Scientist: The target is RelE, an addiction module toxin from Mesotoga. The site spans helix, strand and loop residues and is rich in arginine and lysine.

The target sequence is MSYRISFTRLSKRQHEKLDTTVKNRIDKSFRQLVDYYDGKARERPDVKSLSGKYNGLLRMRVGDYRIIFQIRGDEFVILVVQIVKRGDAYR

The starting antibody Fv is VH: EVQLVQSGAEVKKPGESLKISCKGSGYDFADYNIGWVRQMPGKGLEWMGIIEIHNGKTRYSPSFQGQVTISADKSITTAYLQWSSLKASDTAMYYCARVANHGSLDYWGQGTLVTVSS VL: DIVMTQTPLSSPVTLGQPASISCRSSQSLEDDGGDTYLSWLQQRPGQPPRLLIYDASTRASGVPDRFSGSGAGTDFTLKISRVEAEDVGVYYCMQSLQLPYTFGGGTKVEIK

The two are predicted to dock like this:
């Protein structure tokens, strides 16, 4: 079984609004994230567990953007909760 | 291997124009921002400004706004720093650096020495 | 602009002994996601700067474990546990929380 990327309604809208070049970069990072959780990657992506109001979620940094996500291991799903530019999400 | 290779040293007179370059290789150039840093002789590091390669957007430090132009050409993976009219006070080493996903400057060019003298 | 203040300006150290460099920012370098945008750079004589530490305490690839970073908020420290001859140079802290990015004034480490 291989992990797949899934979106909430919010993160889907955030993803759709991205400039094409940024969107392509972030989609590349999703493939890296899938490879990592599938056990196929050599390098760990820039992933960190969050605390506080984001407890139980993870973040990956991609340039000025943060991808906030959750691992649903039983379903082999990486659920993207938010895609936000640094400074915008944490106001 | 990620590399940033800068153009060679320049000796100029006040009032002349200059454009120096920073060529990136070993990575997808449009995925990262490029910053420019000045180091005057015997002095510390000064942030000049940044270009977002993917969209061409620039942001300058206040002391450099209107003094230099930062640009890039994605097709040849090159960023530029340019002056329309050099001053003697522009004599310095100029570095380009890549902005990493974690926000620090992870790769640096070798530097371009610019000497401006009458 | 965020002001970065380094102390000392110069740190002469006996070979094999520790060195400690302090950096203070005029405001917190932590975002609301808990990431700290403080890095340390090393500039050896005649060379471009090199990234040593990012996120206040994470060593960059290829950096020896004798270099360590610590601190949070506005107060940060770079330590070299046993100074070697190749560690001679100027060390800078840098913030990348917000533009314009800003550097500390530098600390010269030299062998006494």
């Amino acid at each position: 079984m291989s992990y797949r990327i899934s979106f909430t309604r919010l993160s889907k809208r955030q993803h759709e609004k991205l400039d094409t070049t940024v969107k392509n970069r972030i989609d590349k990072s999703f493939r890296q994230l899938v490879d990592y959780y599938d056990g196929k990657a050599r390098e760990r992506p820039d992933v960190k567990s969050l605390s506080g109001k984001y407890n139980g979620l993870l973040r990956m940094r991609v340039g000025d953007y943060r991808i906030i996500f959750q691992i649903r291991g039983d379903e082999f799903v990486i659920l993207v909760v938010q895609i936000v530019k640094r400074g915008d999400a944490y106001r | 291997e990620v590399q940033l290779v800068q153009s060679g040293a320049e000796v100029k007179k006040p009032g002349e124009s200059l454009k120096i370059s920073c060529k990136g290789s070993g990575y997808d150039f449009a995925d990262y921002n490029i910053g420019w840093v000045r180091q005057m002789p015997g002095k510390g590091l000064e942030w000049m400004g940044i270009i977002e390669i993917h969209n061409g957007k620039t942001r300058y430090s206040p002391s450099f706004q209107g003094q230099v132009t930062i640009s890039a050409d994605k097709s040849i993976t090159t960023a530029y720093l340019q002056w329309s009219s050099l001053k003697a006070s522009d004599t310095a080493m100029y570095y380009c650096a890549r902005v990493a996903n974690h926000g620090s400057l992870d790769y640096w060019g070798q530097g371009t020495l610019v000497t401006v003298s009458s | 602009d965020i002001v970065m203040t380094q102390t000392p300006l110069s740190s002469p150290v006996t070979l094999g002994q520790p060195a400690s460099i302090s950096c203070r920012s005029s405001q917190s370098l932590e975002d609301d996601g808990g990431d700290t945008y403080l890095s340390w750079l090393q500039q050896r004589p005649g060379q471009p700067p090199r990234l040593l530490i990012y996120d206040a305490s994470t060593r960059a690839s290829g950096v020896p474990d004798r270099f360590s970073g610590s601190g949070a908020g506005t107060d940060f420290t770079l330590k070299i546990s046993r100074v070697e001859a190749e560690d001679v140079g100027v060390y800078y802290c840098m913030q990348s929380l917000q533009l314009p990015y800003t550097f500390g004034g530098g600390t010269k480490v030299e062998i006494k």

Colleague: The structures and outcomes here are computed predictions, with no binding measurements behind them. HC and LC mark the antibody's heavy and light chains, each numbered sequentially; residues without either label are the target's.

Scientist: HC Asn101 hydrogen-bonds to Arg25 and the Gly63 backbone and touches Val62, while LC Asp32 rests against Tyr90. Does changing HC asparagine 101 to leucine and LC aspartate 32 to tryptophan tighten the hold?

Colleague: Seemingly not; the predicted grip loosens greatly. No reliable pose emerges, so the contacts cannot say which replacement is responsible.

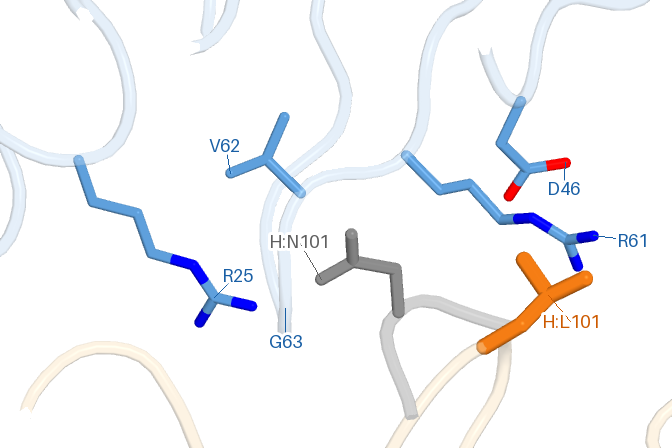
HC asparagine 101 (gray) to leucine (orange), overlaid on the earlier pose, with target Arg25, Val62 and Gly63 in blue. Dashes in these pictures mark polar contacts in a single prediction; the text goes by what most predictions agree on, which may be fewer bonds.

Scientist: Does HC asparagine 101 to aspartate, alone, retain less affinity than the start?

Colleague: No, it is predicted to hold far more, and becomes the baseline for further variants. It keeps the Val62 and Gly63 contacts, forms a salt bridge with Arg25 and bonds to Arg66 through its backbone. HC Tyr32 also engages Arg25. Adding negative charge without changing size probably suits this basic patch.

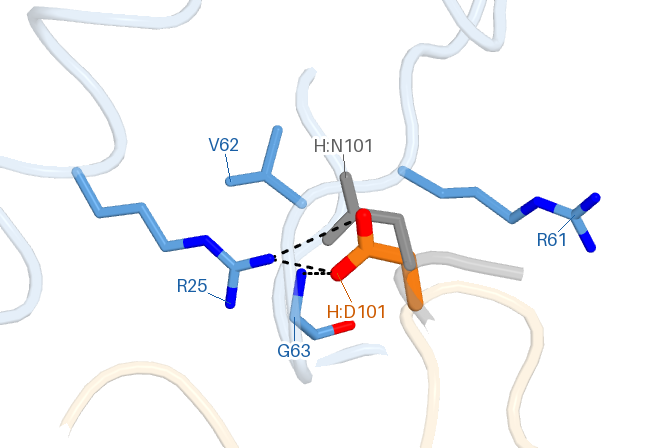
HC asparagine 101 to aspartate, with Arg25, Arg61, Val62 and Gly63.

Scientist: HC Asp31 lies against Arg25 and bonds to it through its backbone. Would HC aspartate 31 to lysine damage the interface?

Colleague: Yes, predicted binding suffers badly. Those contacts persist, but the lysine's positive charge probably repels Arg25 and Lys28, and HC Tyr32 loses Arg25.

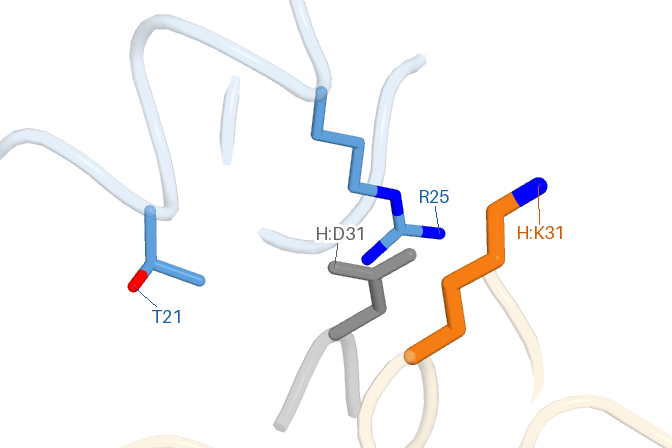
HC aspartate 31 to lysine, with Thr21 and Arg25.

Scientist: HC Gly103 only grazes Arg86. Does the HC glycine 103 to tyrosine variant hold on more tightly?

Colleague: Seemingly not; its modelled grip loosens. The tyrosine bonds to Asp64 and leans on Arg86, but HC Glu52 loses its salt bridge to Lys85, and hydrogen bonds to Arg66 and Arg86 disappear. The ring may displace its neighbours.

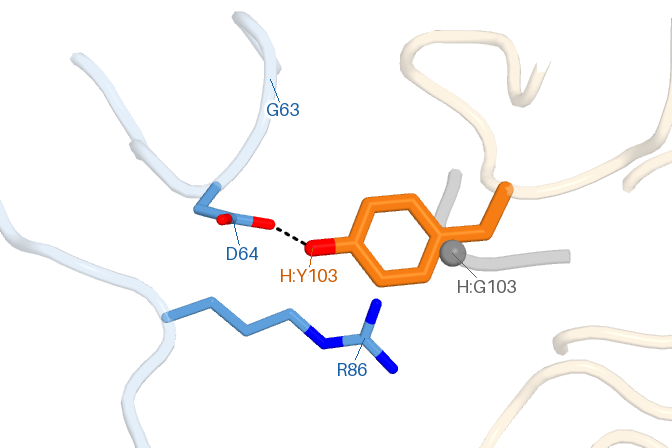
HC glycine 103 to tyrosine, with Asp64 and Arg86.

Scientist: HC Asp101 pairs with Arg25, while LC Gly33 skims Lys48, Leu50 and Tyr90. Does HC aspartate 101 to histidine with LC glycine 33 to phenylalanine retain less affinity?

Colleague: No, predicted affinity is about the same, and the baseline stands. Histidine gives up the salt bridge, while phenylalanine nestles against Leu50, Tyr54, Arg66, Ile68 and Val84. A loss and a gain may be cancelling.

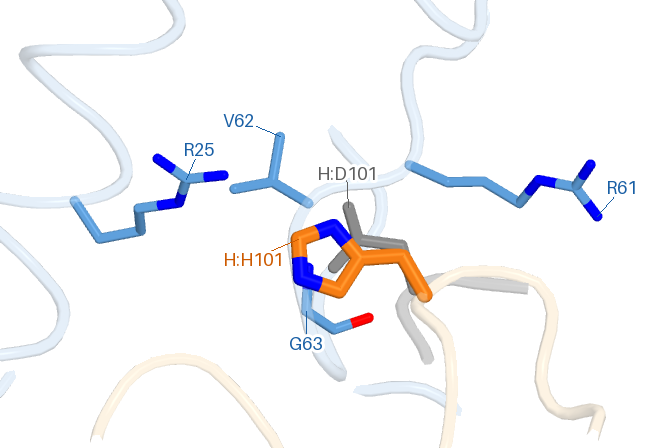
HC aspartate 101 to histidine, with Arg25, Val62 and Gly63.

Scientist: Can you tell me whether LC aspartate 32 to glutamate, at the Tyr90 contact, harms the interface?

Colleague: Binding is expected to hold steady, so the baseline stays. The longer side chain keeps Tyr90 and reaches Tyr54, though that hydrogen bond apparently adds little.

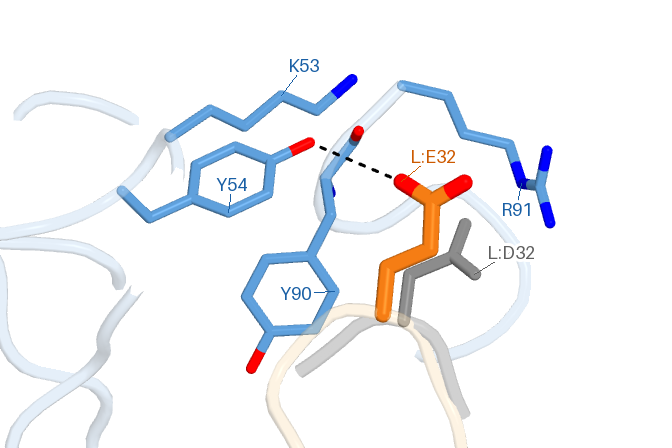
LC aspartate 32 to glutamate, with Tyr54 and Tyr90.

Scientist: Take HC aspartate 31 to tryptophan, beside Arg25, with LC glycine 33 to phenylalanine, where glycine makes only glancing contact. Is the hold tighter?

Colleague: Seemingly yes; predicted binding improves, and both join the baseline. Tryptophan lies along Arg25 and Lys28. Phenylalanine again covers the patch around Leu50, Ile68 and Val84, its backbone bonding to Lys48, though LC Asp32 slips off Tyr90. Burying nonpolar surface probably helps, but neither replacement is tested alone.

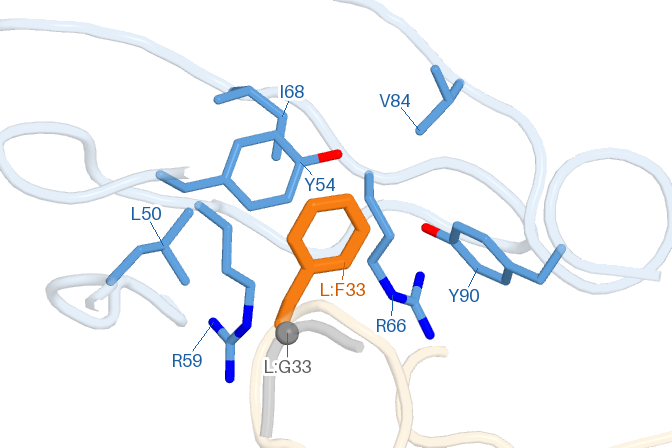
LC glycine 33 to phenylalanine, with Leu50, Tyr54, Arg66, Ile68 and Val84.

Scientist: LC Asp32 now just brushes Tyr54. Does LC aspartate 32 to glutamate retain less affinity than this baseline?

Colleague: No, computed affinity is much the same, and the baseline is unchanged. The Tyr54 hydrogen bond forms again, perhaps merely replacing bonds to water.

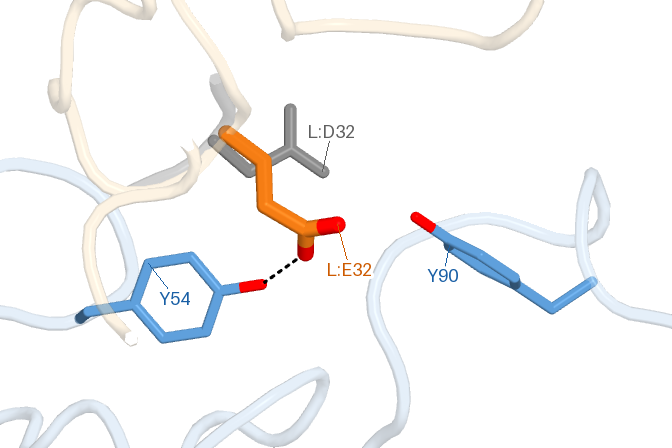
LC aspartate 32 to glutamate, with Tyr54 and Tyr90.

Scientist: LC Asp35 forms salt bridges with Lys48, Arg59 and Arg61, whereas LC Leu97 scarcely meets Arg86. Would LC aspartate 35 to asparagine with LC leucine 97 to phenylalanine damage the interface?

Colleague: Yes, modelled binding suffers severely. Asparagine hydrogen-bonds to Arg59 and Arg61 but has no charge to pair, and phenylalanine hardly reaches Arg86. The lost salt bridges are a plausible cause, although the replacements come together.

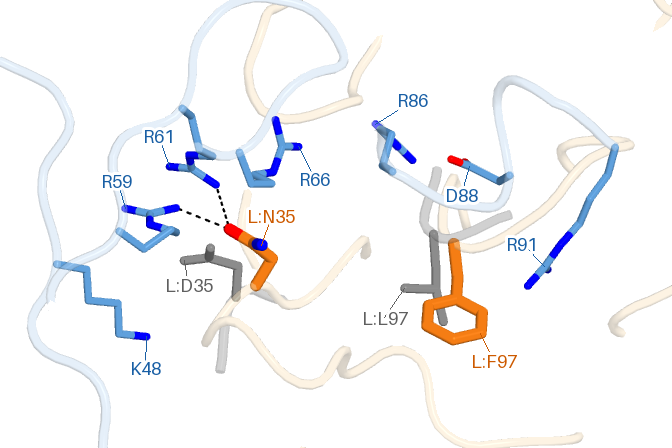
LC aspartate 35 to asparagine and LC leucine 97 to phenylalanine, with Lys48, Arg59, Arg61 and Arg86.

Scientist: HC Glu52 pairs with Lys85 but sits near the like-charged Asp64. HC His54 bonds to Asp19 and touches Thr21 and Val22. Does HC glutamate 52 to tyrosine with HC histidine 54 to serine grip more tightly?

Colleague: Seemingly not; the predicted hold weakens. Tyrosine rests on Asp64, and serine keeps only Thr21. Losing the Lys85, Asp19 and Val22 contacts may outweigh any relief from repulsion.

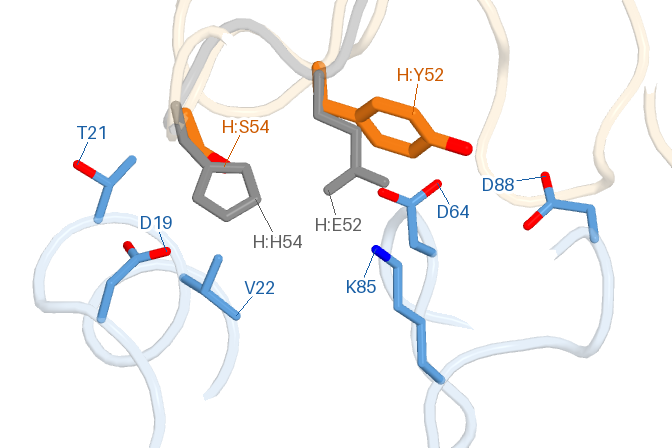
HC glutamate 52 to tyrosine and HC histidine 54 to serine, with Asp19, Thr21, Val22, Asp64 and Lys85.

Scientist: HC His102 and LC Asp32 make faint contact with Arg61 and Tyr54, respectively. Does HC histidine 102 to asparagine with LC aspartate 32 to glutamate retain less affinity?

Colleague: No, it is predicted to hold more, and both carry forward. Glutamate bonds to Tyr54, while HC Arg59 and LC Leu99 gain contacts with Tyr90. Since glutamate alone is neutral, asparagine probably contributes, by itself or in combination. Its contact with Arg61 stays faint and does not explain how.

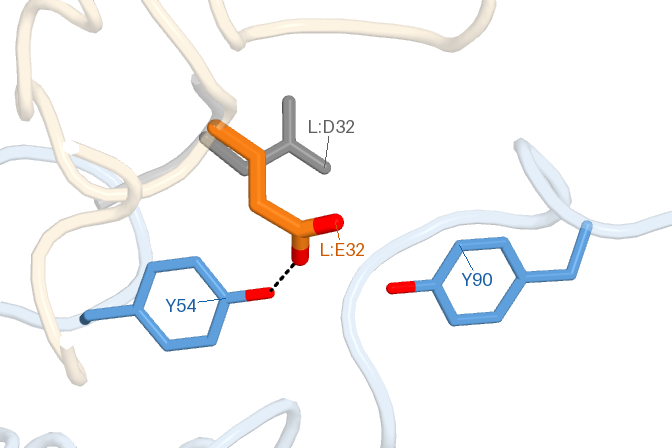
LC aspartate 32 to glutamate, with Tyr54 and Tyr90.

Scientist: The LC Ser96 backbone bonds to Arg86, and LC Leu99 sits against Tyr90. Would LC serine 96 to tryptophan with LC leucine 99 to phenylalanine hurt the interface?

Colleague: Yes, binding is expected to suffer greatly. Tryptophan keeps the bond and presses on Arg86, but phenylalanine finds no stable contact. HC Arg59 loses its bond to Tyr90, and HC Asp101 loses Arg61 and Arg66. The added bulk may disturb the fit of both chains.

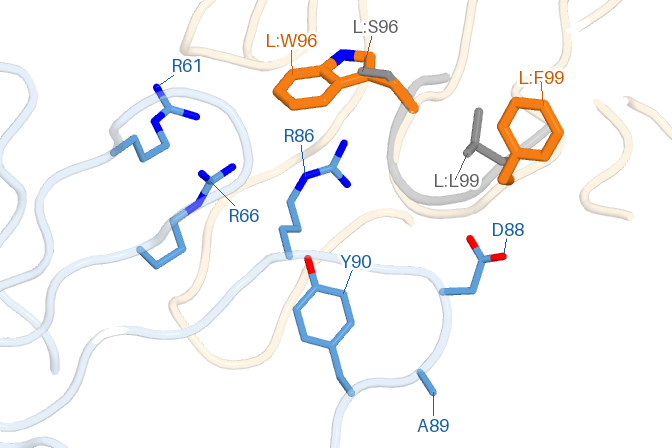
LC serine 96 to tryptophan and LC leucine 99 to phenylalanine, with Arg86 and Tyr90.

Scientist: HC Asp101 links Arg25 with the stretch from Arg61 to Gly63. Does HC aspartate 101 to proline, with LC leucine 99 to tryptophan at the Tyr90 contact, tighten the hold?

Colleague: Seemingly not; the computed grip loosens sharply. Proline contacts Gly63 and Arg66 but loses the Arg25 salt bridge, and tryptophan leaves Tyr90 to graze Asp88 and Ala89. Either loss could matter.

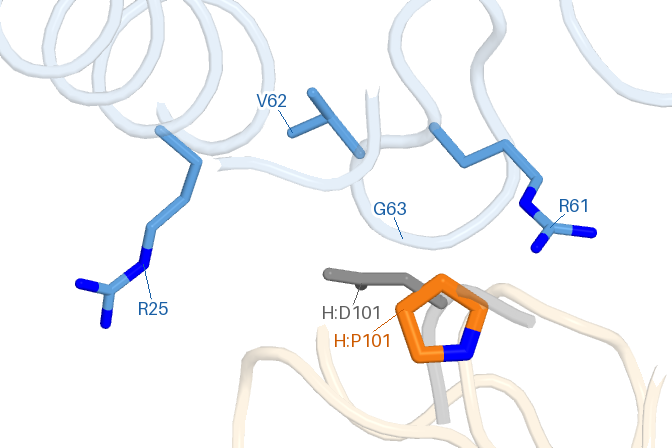
HC aspartate 101 to proline, with Arg25, Arg61, Val62 and Gly63.

Scientist: HC Trp31 covers Arg25 and Lys28, and LC Gln98 hardly reaches Ala89. Does HC tryptophan 31 to tyrosine with LC glutamine 98 to glutamate retain less affinity?

Colleague: No, predicted affinity is similar, and neither is kept. Tyrosine settles against Thr21 and Arg25, while glutamate has no consistent partner. Another aromatic ring may therefore serve beside this helix.

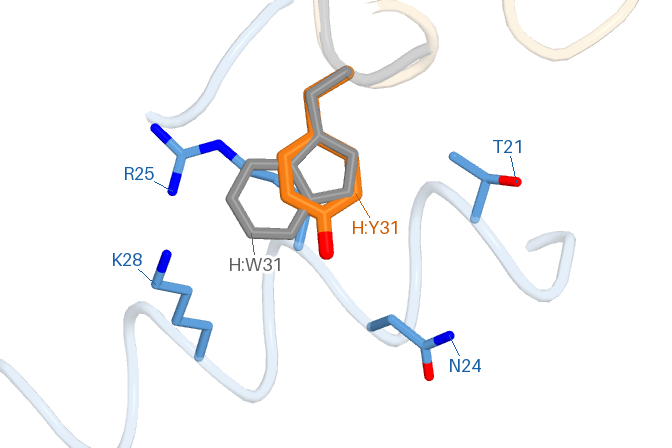
HC tryptophan 31 to tyrosine, with Thr21, Arg25 and Lys28.

Scientist: HC Tyr32 lies against Arg25 and hydrogen-bonds to it, and LC Glu32 bonds to Tyr54. Would HC tyrosine 32 to glutamate with LC glutamate 32 to leucine damage the interface?

Colleague: Yes, predicted binding suffers. Both new side chains only skim those partners, and HC Trp31 shifts off Lys28. The causes are not separated, but a negative charge near Arg25 apparently does not guarantee a salt bridge.

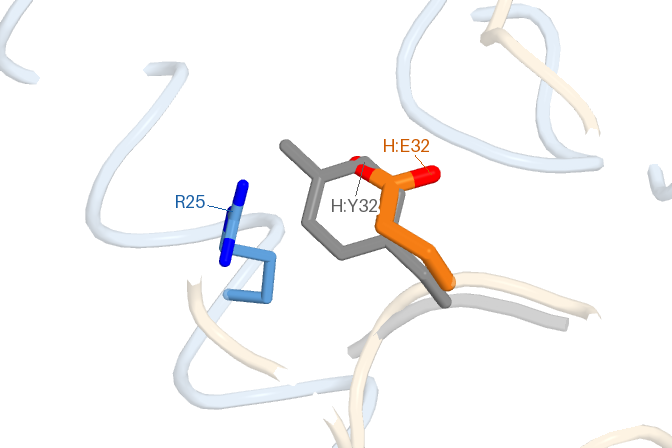
HC tyrosine 32 to glutamate, with Arg25.

Scientist: Which variant ranks highest overall?

Colleague: The one carrying HC Trp31, HC Asp101, HC Asn102, LC Glu32 and LC Phe33. It is predicted to bind far better than the start, with a confidently modelled interface.

Its sequence is VH: EVQLVQSGAEVKKPGESLKISCKGSGYDFAWYNIGWVRQMPGKGLEWMGIIEIHNGKTRYSPSFQGQVTISADKSITTAYLQWSSLKASDTAMYYCARVADNGSLDYWGQGTLVTVSS VL: DIVMTQTPLSSPVTLGQPASISCRSSQSLEDEFGDTYLSWLQQRPGQPPRLLIYDASTRASGVPDRFSGSGAGTDFTLKISRVEAEDVGVYYCMQSLQLPYTFGGGTKVEIK

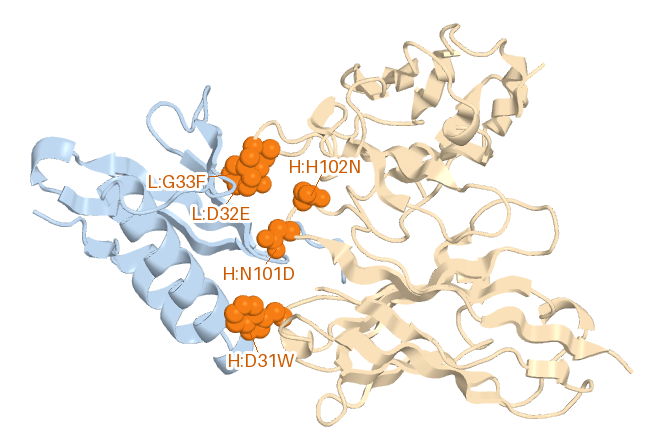
The final complex, with the target pale blue, the binder pale orange and side chains that differ from the start as orange spheres.

Scientist: What does this target want from a binder?

Colleague: The predictions favor acids placed to pair with its basic residues: HC Asp101 with Arg25 most clearly, and probably LC Asp35 with Lys48, Arg59 and Arg61, and HC Glu52 with Lys85. On evidence from paired replacements, they also favor aromatic rings at HC positions 31 and 32 against the helix, LC Phe33 on the nonpolar patch, HC His54 by Asp19, LC Leu99 on Tyr90, and HC Asn102 together with LC Glu32. They argue against positive charge at HC position 31, a bulky ring at HC position 103 and, less certainly, large rings at LC positions 96 and 99.